Interviewer: What surface of the target does the binder cover?

Designer: A patch of strands, with neighbouring loops and helices, on a YbjN domain-containing protein from Sphingomonadales. It offers aromatic and aliphatic side chains amid charged ones.

Interviewer: The target sequence is: MRTGLSIAIALAAGALSAPVHAQSSAGVTLDELAAAMGEHTSGVNRNNNDDGDVFFTGDMTGTDGDTYGIVAVPRDCTGAVPRCSVVTIYANFSWGDVDHATLAKLIDYNDTKVRGRAYAFGDSVGVDYQVFLGDGAGESYLSARIGEFGGVLADFVSHMKQ

The starting design, a minibinder of 81 residues, is: MPKIIKRMEEENLEPKEAFEIVFQALVYDEEDRRLLAEYVAELYKEKGKSKRALKLAKKAVKVNGGPNSELALEVFEEKLS

Backbone model:
Amino acid sequence: MRTGLSIAIALAAGALSAPVHAQSSAGVTLDELAAAMGEHTSGVNRNNNDDGDVFFTGDMTGTDGDTYGIVAVPRDCTGAVPRCSVVTIYANFSWGDVDHATLAKLIDYNDTKVRGRAYAFGDSVGVDYQVFLGDGAGESYLSARIGEFGGVLADFVSHMKQ
Amino acid sequence: MPKIIKRMEEENLEPKEAFEIVFQALVYDEEDRRLLAEYVAELYKEKGKSKRALKLAKKAVKVNGGPNSELALEVFEEKLS
Repeated sequence: MRTGLSIAIALAAGALSAPVHAQSSAGVTLDELAAAMGEHTSGVNRNNNDDGDVFFTGDMTGTDGDTYGIVAVPRDCTGAVPRCSVVTIYANFSWGDVDHATLAKLIDYNDTKVRGRAYAFGDSVGVDYQVFLGDGAGESYLSARIGEFGGVLADFVSHMKQ
Repeated sequence: MPKIIKRMEEENLEPKEAFEIVFQALVYDEEDRRLLAEYVAELYKEKGKSKRALKLAKKAVKVNGGPNSELALEVFEEKLS
């Protein structure tokens, strides 16, 4: 019996550890997205919506010291082992009445802040950020951009409280 | 939109960072959106990356759709050929 068990076990463990810094022209895998999220958030969870689409959630400490729930959504995914070339990162905040004064603040954010896109949806407001991957921008680029979202969150919250 | 362009210039952004900011912008004024797209196109042109910029702009339209990304692609196609 060639119990290749010792060899198979070694191959399974070693072969499944893909290089973290490997460039891909098609973007990042879902495992790479989870790893990038885990560098900057706690409680990273992989979730599926009712249509089976994957999204990730985690808690991020903003540069203001407060903790925010954020969502990362892989987009433009191709292949049997999906590689995704776009990731949307966002946080929503229950707001209540999104009146004209609130809309004016969101417009002012979008006219004056370099990072993040402010929006309204129903009784919520939020800020999102989109990262484009591939062609040399892989997991480490994604991780850096996720890390920057902590400042975006703090800036958005401060802006909306004014 | 002069305010946001001035802020972006102050940060001395790499073209890809500026691309990510501009292709998501929700600026009401169409001319300001054109100015943003022109700014980013020029950053890519200056770095000799026009073909990459056009490829990314087409991807942004594919992923996001809508008049903002379509306008930005139009500007990129005009400026970067």

How do they meet?

Designer: Every structure and outcome here is computed, and none is measured. The binder's first helix lies along target Thr112 to Arg115, its second crosses target Tyr129 to Phe132 and reaches Tyr141, and its fourth meets target Asp76, Val86 and Phe132. Each design is compared with the best so far, the reference.

Interviewer: Is the L13Q, F19M design a weaker or stronger partner for the target?

Designer: Far weaker, the prediction says, with no reliable placement on the target. In the reference, binder Leu13 only grazes target Val114 and Arg115, while binder Phe19 rests on target Phe132. Either mutation could be responsible.

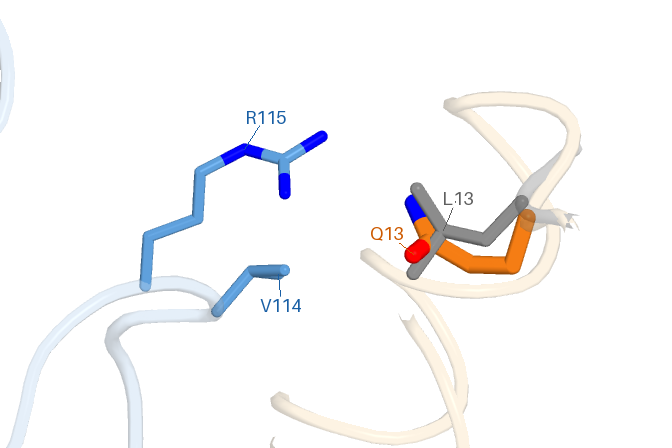
L13Q near target Val114 and Arg115, overlaid on the earlier design's pose, with the old side chain gray, the new one orange and target residues blue. In every panel, a dashed line is a polar contact in that particular model; the text follows the consensus of the predictions, so the two can differ.

Interviewer: Can you tell me whether Y28K with N64L improves or worsens binding?

Designer: Improves it, as modelled, so this becomes the reference. Binder position 28 trades packing on target Ile107 for contact with Asp111, including a backbone hydrogen bond. Binder Leu64 gives up asparagine's hydrogen bond to target Gln130 but packs against it and Phe132, plausibly a good use of a nonpolar side chain. Binder Glu20 also gains a hydrogen bond to target Tyr129, though several salt bridges disappear.

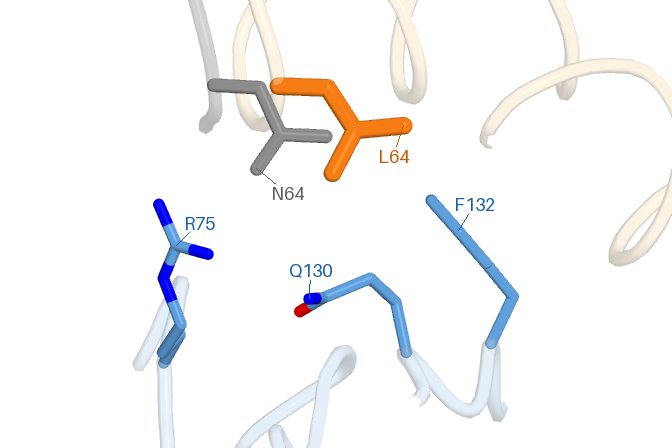
N64L with target Arg75, Gln130 and Phe132.

Interviewer: Tell me whether F19M with L26W leaves binding better or worse than the reference.

Designer: Worse, by prediction. Binder Met19 makes no lasting contact where phenylalanine touched target Phe132, and binder Trp26 reaches only the target residues leucine already did, Asn110 and Arg117. Losing the aromatic pairing may be the cost.

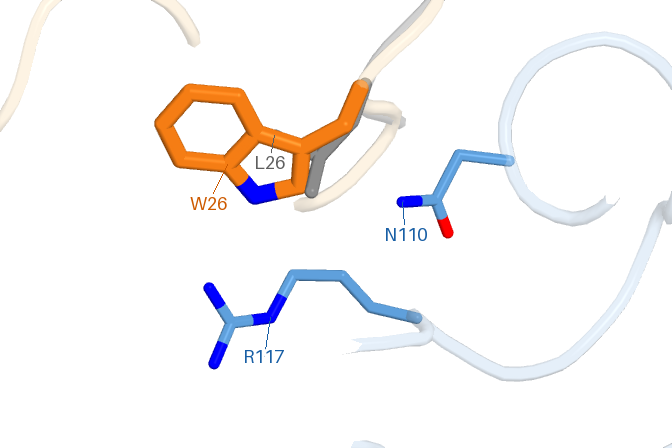
L26W with target Asn110 and Arg117.

Interviewer: Does E11Y with Q24D make a weaker or stronger partner?

Designer: Much weaker, it appears; the model finds no convincing complex. Tyrosine cannot keep binder Glu11's salt bridge to target Arg115. Aspartate may be too short to replace binder Gln24, which lies on target Arg117, Tyr129 and Gln130 and hydrogen-bonds to the Gln130 backbone.

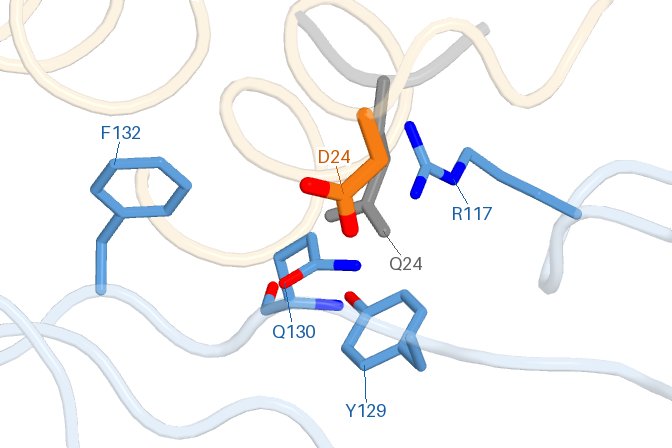
Q24D overlaid on the earlier design's pose, with target Arg117, Tyr129, Gln130 and Phe132.

Interviewer: Do R7I and E17F improve or worsen binding?

Designer: They are predicted to worsen it. Binder Ile7 touches target Val114 just as arginine did. Binder Phe17 stays against target Arg145, but glutamate's salt bridge to it and contact with target Tyr141 are gone. That may outweigh removing a negative charge near target Glu148.

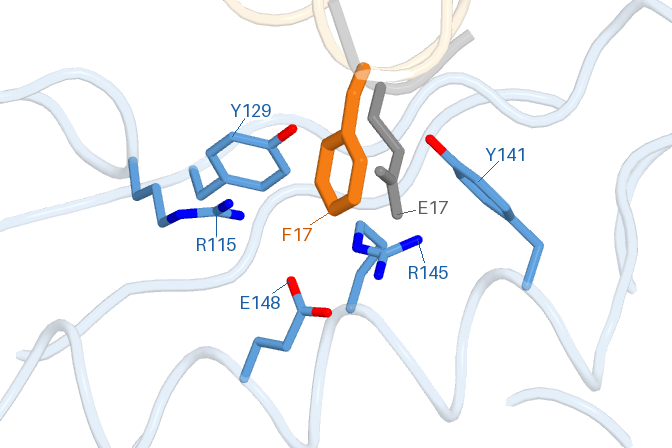
E17F with target Arg115, Tyr129, Tyr141, Arg145 and Glu148.

Interviewer: Tell me whether E20F with K28M leaves binding better or worse.

Designer: Far worse in the model, which cannot settle on a bound arrangement. Binder Glu20 hydrogen-bonds to target Tyr129, Tyr141 and the Phe132 backbone, which a phenyl ring cannot do. I suspect that mutation more, since binder Lys28 bonds to target Asp111 through backbone, which methionine also has.

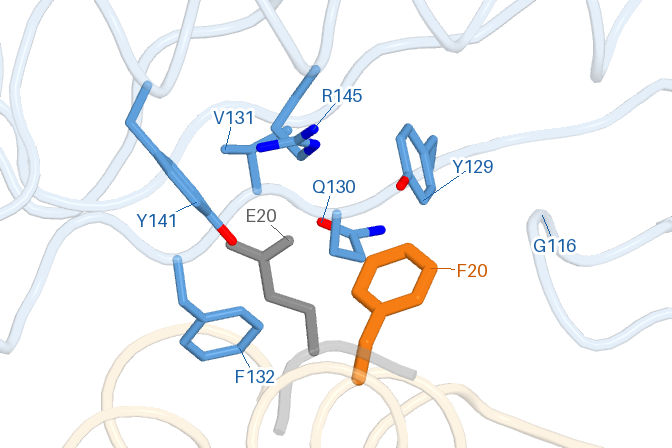
E20F with target Tyr129, Phe132, Tyr141 and their neighbours.

Interviewer: Is the R7N, L26Q design a weaker or stronger partner?

Designer: Stronger, by prediction, and both mutations carry forward. Binder Asn7 hydrogen-bonds to the backbone of target Thr112, where arginine had leaned on Val114, and binder Glu11 now packs on that valine. Binder Gln26 keeps leucine's contacts with target Asn110 and Arg117, polar neighbours that may suit an amide better.

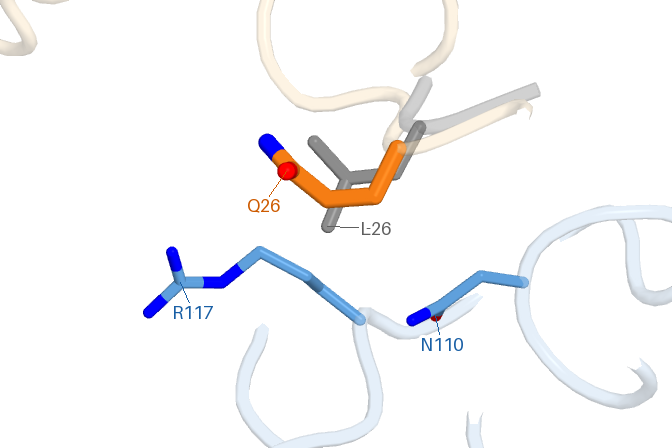
L26Q with target Asn110 and Arg117.

Interviewer: Can you tell me whether K28R with L64Q improves or worsens binding?

Designer: Worsens it, as computed. Binder Arg28 reproduces lysine's contacts with target Ile107 and Asp111. Binder Gln64, however, only brushes target Gln130 and Phe132, where leucine was seated, and binder Lys16 stops packing on that ring. This suggests position 64 prefers a nonpolar group.

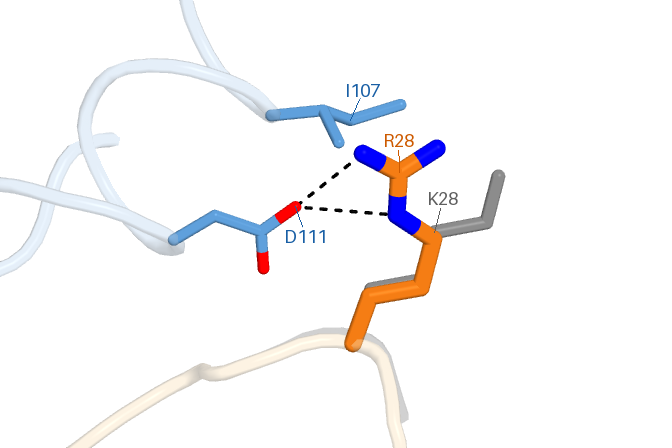
K28R with target Ile107 and Asp111.

Interviewer: Do N7H and L13A leave binding better or worse than the reference?

Designer: Far worse, the model indicates. Binder His7 touches target Val114 but loses the bond to Thr112, and binder Ala13 has no stable contact. Binder Ile4, Met8 and Glu11 also lose packing on target Lys113 and Val114. Leu13 hardly touches the target, yet both designs replacing it fare very poorly, so it may help position the first helix.

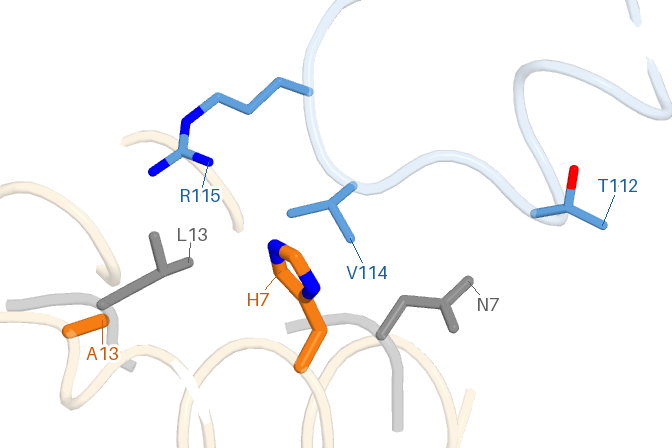
N7H and L13A with target Thr112, Val114 and Arg115.

Interviewer: Is the E17K, K28L design a weaker or stronger partner?

Designer: Weaker, it appears from the model. Binder Lys17 forms a salt bridge with target Glu148, but forfeits glutamate's bridge to Arg145 and puts a positive charge beside that arginine. Binder Leu28 keeps the backbone bond to target Asp111 and loses Ile107. Pairing position 17 with the arginine may be the better choice.

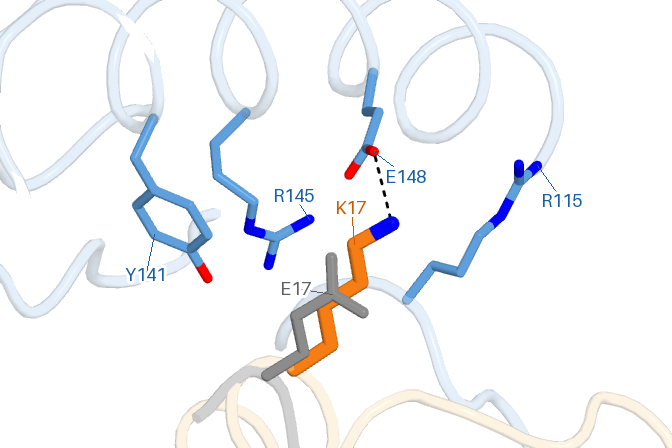
E17K with target Arg115, Tyr141, Arg145 and Glu148.

Interviewer: Do K16F and K59Y improve or worsen binding?

Designer: Neither; the prediction looks neutral, and the reference stays. Binder Phe16 loses lysine's hydrogen bond to the target's Phe132 backbone, but still packs on Phe132 and Tyr141 and adds Asp135. Binder Tyr59 keeps a hydrogen bond to target Ser85, adds one to Asp76, and touches Phe132 and Gly134. Gains and losses may cancel.

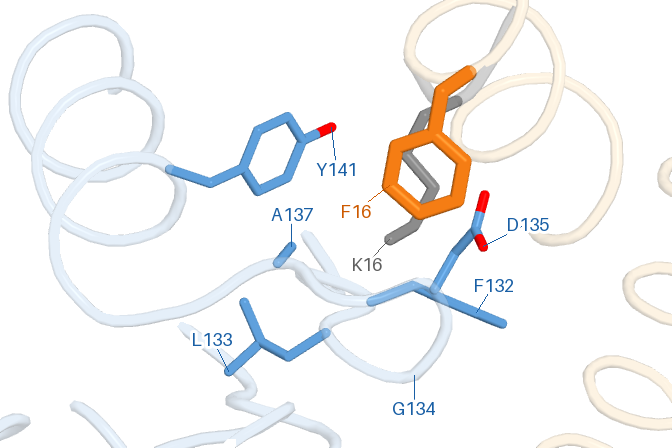
K16F with target Phe132 through Asp135, Ala137 and Tyr141.

Interviewer: Tell me whether Q24E with A60W leaves binding better or worse.

Designer: Worse, as predicted. Binder Glu24 retains glutamine's contacts but brings a negative charge near target Asp128. Binder Trp60 extends beyond target Phe132 to Val86 and Gln130, while binder Glu20 loses its hold on target Tyr129. Repulsion, crowding or both could be at work.

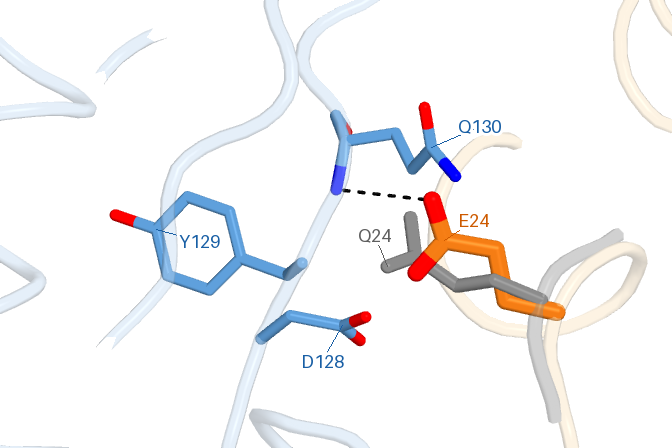
Q24E with target Asp128, Tyr129 and Gln130.

Interviewer: Does R52K with A60V make a weaker or stronger partner?

Designer: Stronger, the prediction says, making this the reference. Binder Lys52 drops arginine's salt bridge to target Asp135, but binder Lys16 picks one up there. Binder Val60 sits on target Phe132 as alanine did, and binder Phe23 now joins it. A little more nonpolar bulk may fit the ring more snugly, though I cannot separate the two mutations.

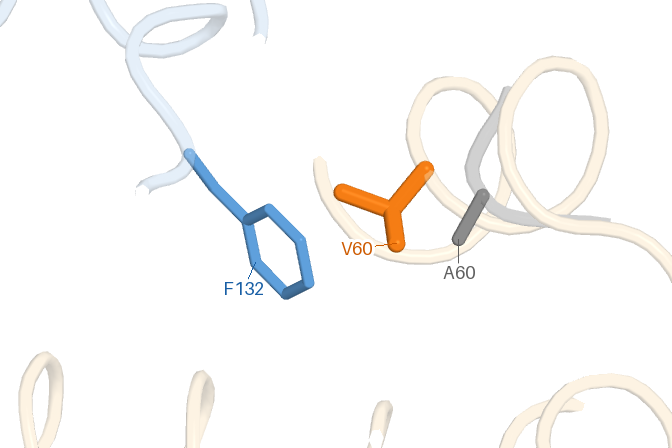
A60V with target Phe132.

Interviewer: Can you tell me whether E20L with L64T improves or worsens binding?

Designer: Worsens it greatly, as modelled. Binder Leu20 touches target Tyr129 and Gln130 but makes none of glutamate's hydrogen bonds. The smaller binder Thr64 keeps target Phe132 and loses Gln130. Nonpolar contact at position 20 seems a poor exchange for that polar network.

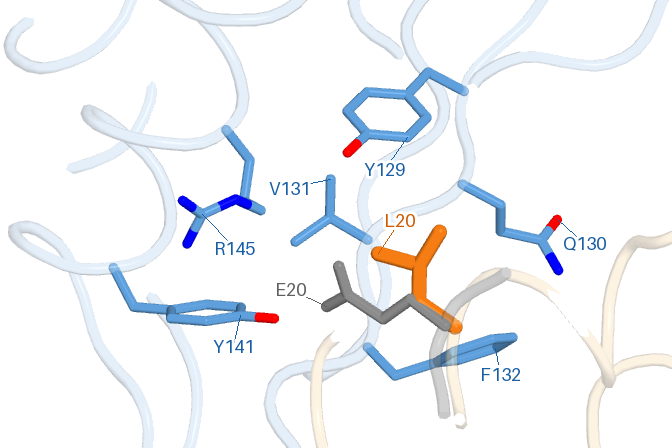
E20L with target Tyr129 through Phe132, Tyr141 and Arg145.

Interviewer: Do E20V and Q24N leave binding better or worse than the reference?

Designer: Far worse, by prediction. Binder Val20 packs on target Tyr129 and Phe132, without glutamate's hydrogen bonds or its reach to Tyr141. Binder Asn24 preserves the bond to the target's Gln130 backbone but, being shorter than glutamine, no longer touches Tyr129.

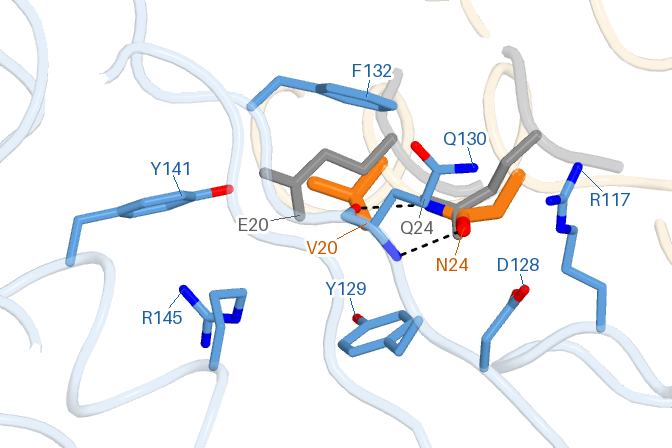
E20V and Q24N with target Tyr129, Gln130, Phe132, Tyr141 and their neighbours.

Interviewer: Is the K16E, I21A design a weaker or stronger partner?

Designer: Far weaker, as computed. Binder Glu16 only skims target Tyr141, giving up lysine's contacts with Phe132 and its salt bridge to Asp135. Binder Ala21 still meets target Val114, with a smaller side chain. Binder Leu56 and Lys59 also lose contacts with the target's Gly134 and Asp135 loop. Since a design with phenylalanine at 16 holds level, an acid near Asp135 may matter more than the missing positive charge.

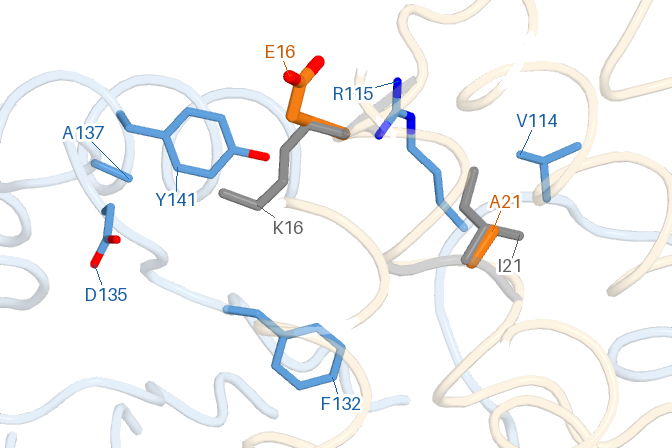
K16E and I21A with target Val114, Arg115, Phe132, Asp135, Ala137 and Tyr141.

Interviewer: Which design is best overall?

Designer: The one carrying R7N, L26Q, Y28K, R52K, A60V and N64L. It is predicted to bind far better than the start, with a confidently modelled interface.

Its sequence is: MPKIIKNMEEENLEPKEAFEIVFQAQVKDEEDRRLLAEYVAELYKEKGKSKKALKLAKKVVKVLGGPNSELALEVFEEKLS

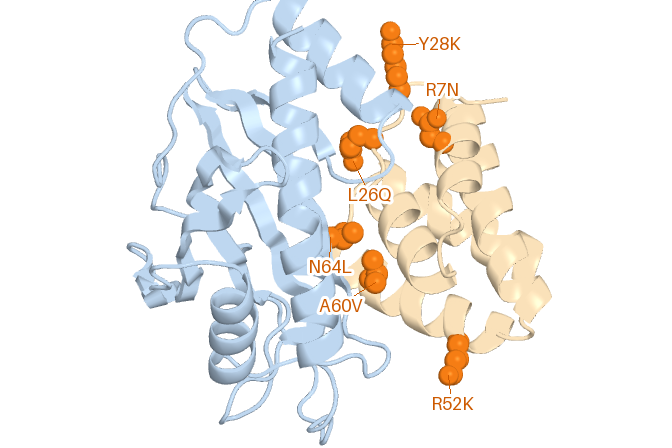
The whole final complex, with the target pale blue, the binder pale orange and side chains that differ from the start as orange spheres.

Interviewer: What does this target want from a binder?

Designer: The mutations come in pairs, so individual preferences are inferences. The predictions favor surrounding target Phe132 with nonpolar side chains: binder Phe19, Phe23, Val60 and Leu64. Beside these, they favor binder Glu20 hydrogen-bonding to target Tyr129, Tyr141 and the Phe132 backbone, and a long, neutral Gln24 against target Tyr129 and Gln130.

At the edges, they favor binder Glu11 and Glu17 facing target Arg115 and Arg145, Lys16 near target Asp135, and Met8 and Ile21 on target Val114. The best design also has amides at binder positions 7 and 26, and Lys28 against target Ile107 and Asp111.

They argue against nonpolar replacements for binder Glu20, acids at 16 or 24, a shorter side chain at 24, polar groups at 64, and replacing Leu13, however peripheral it looks.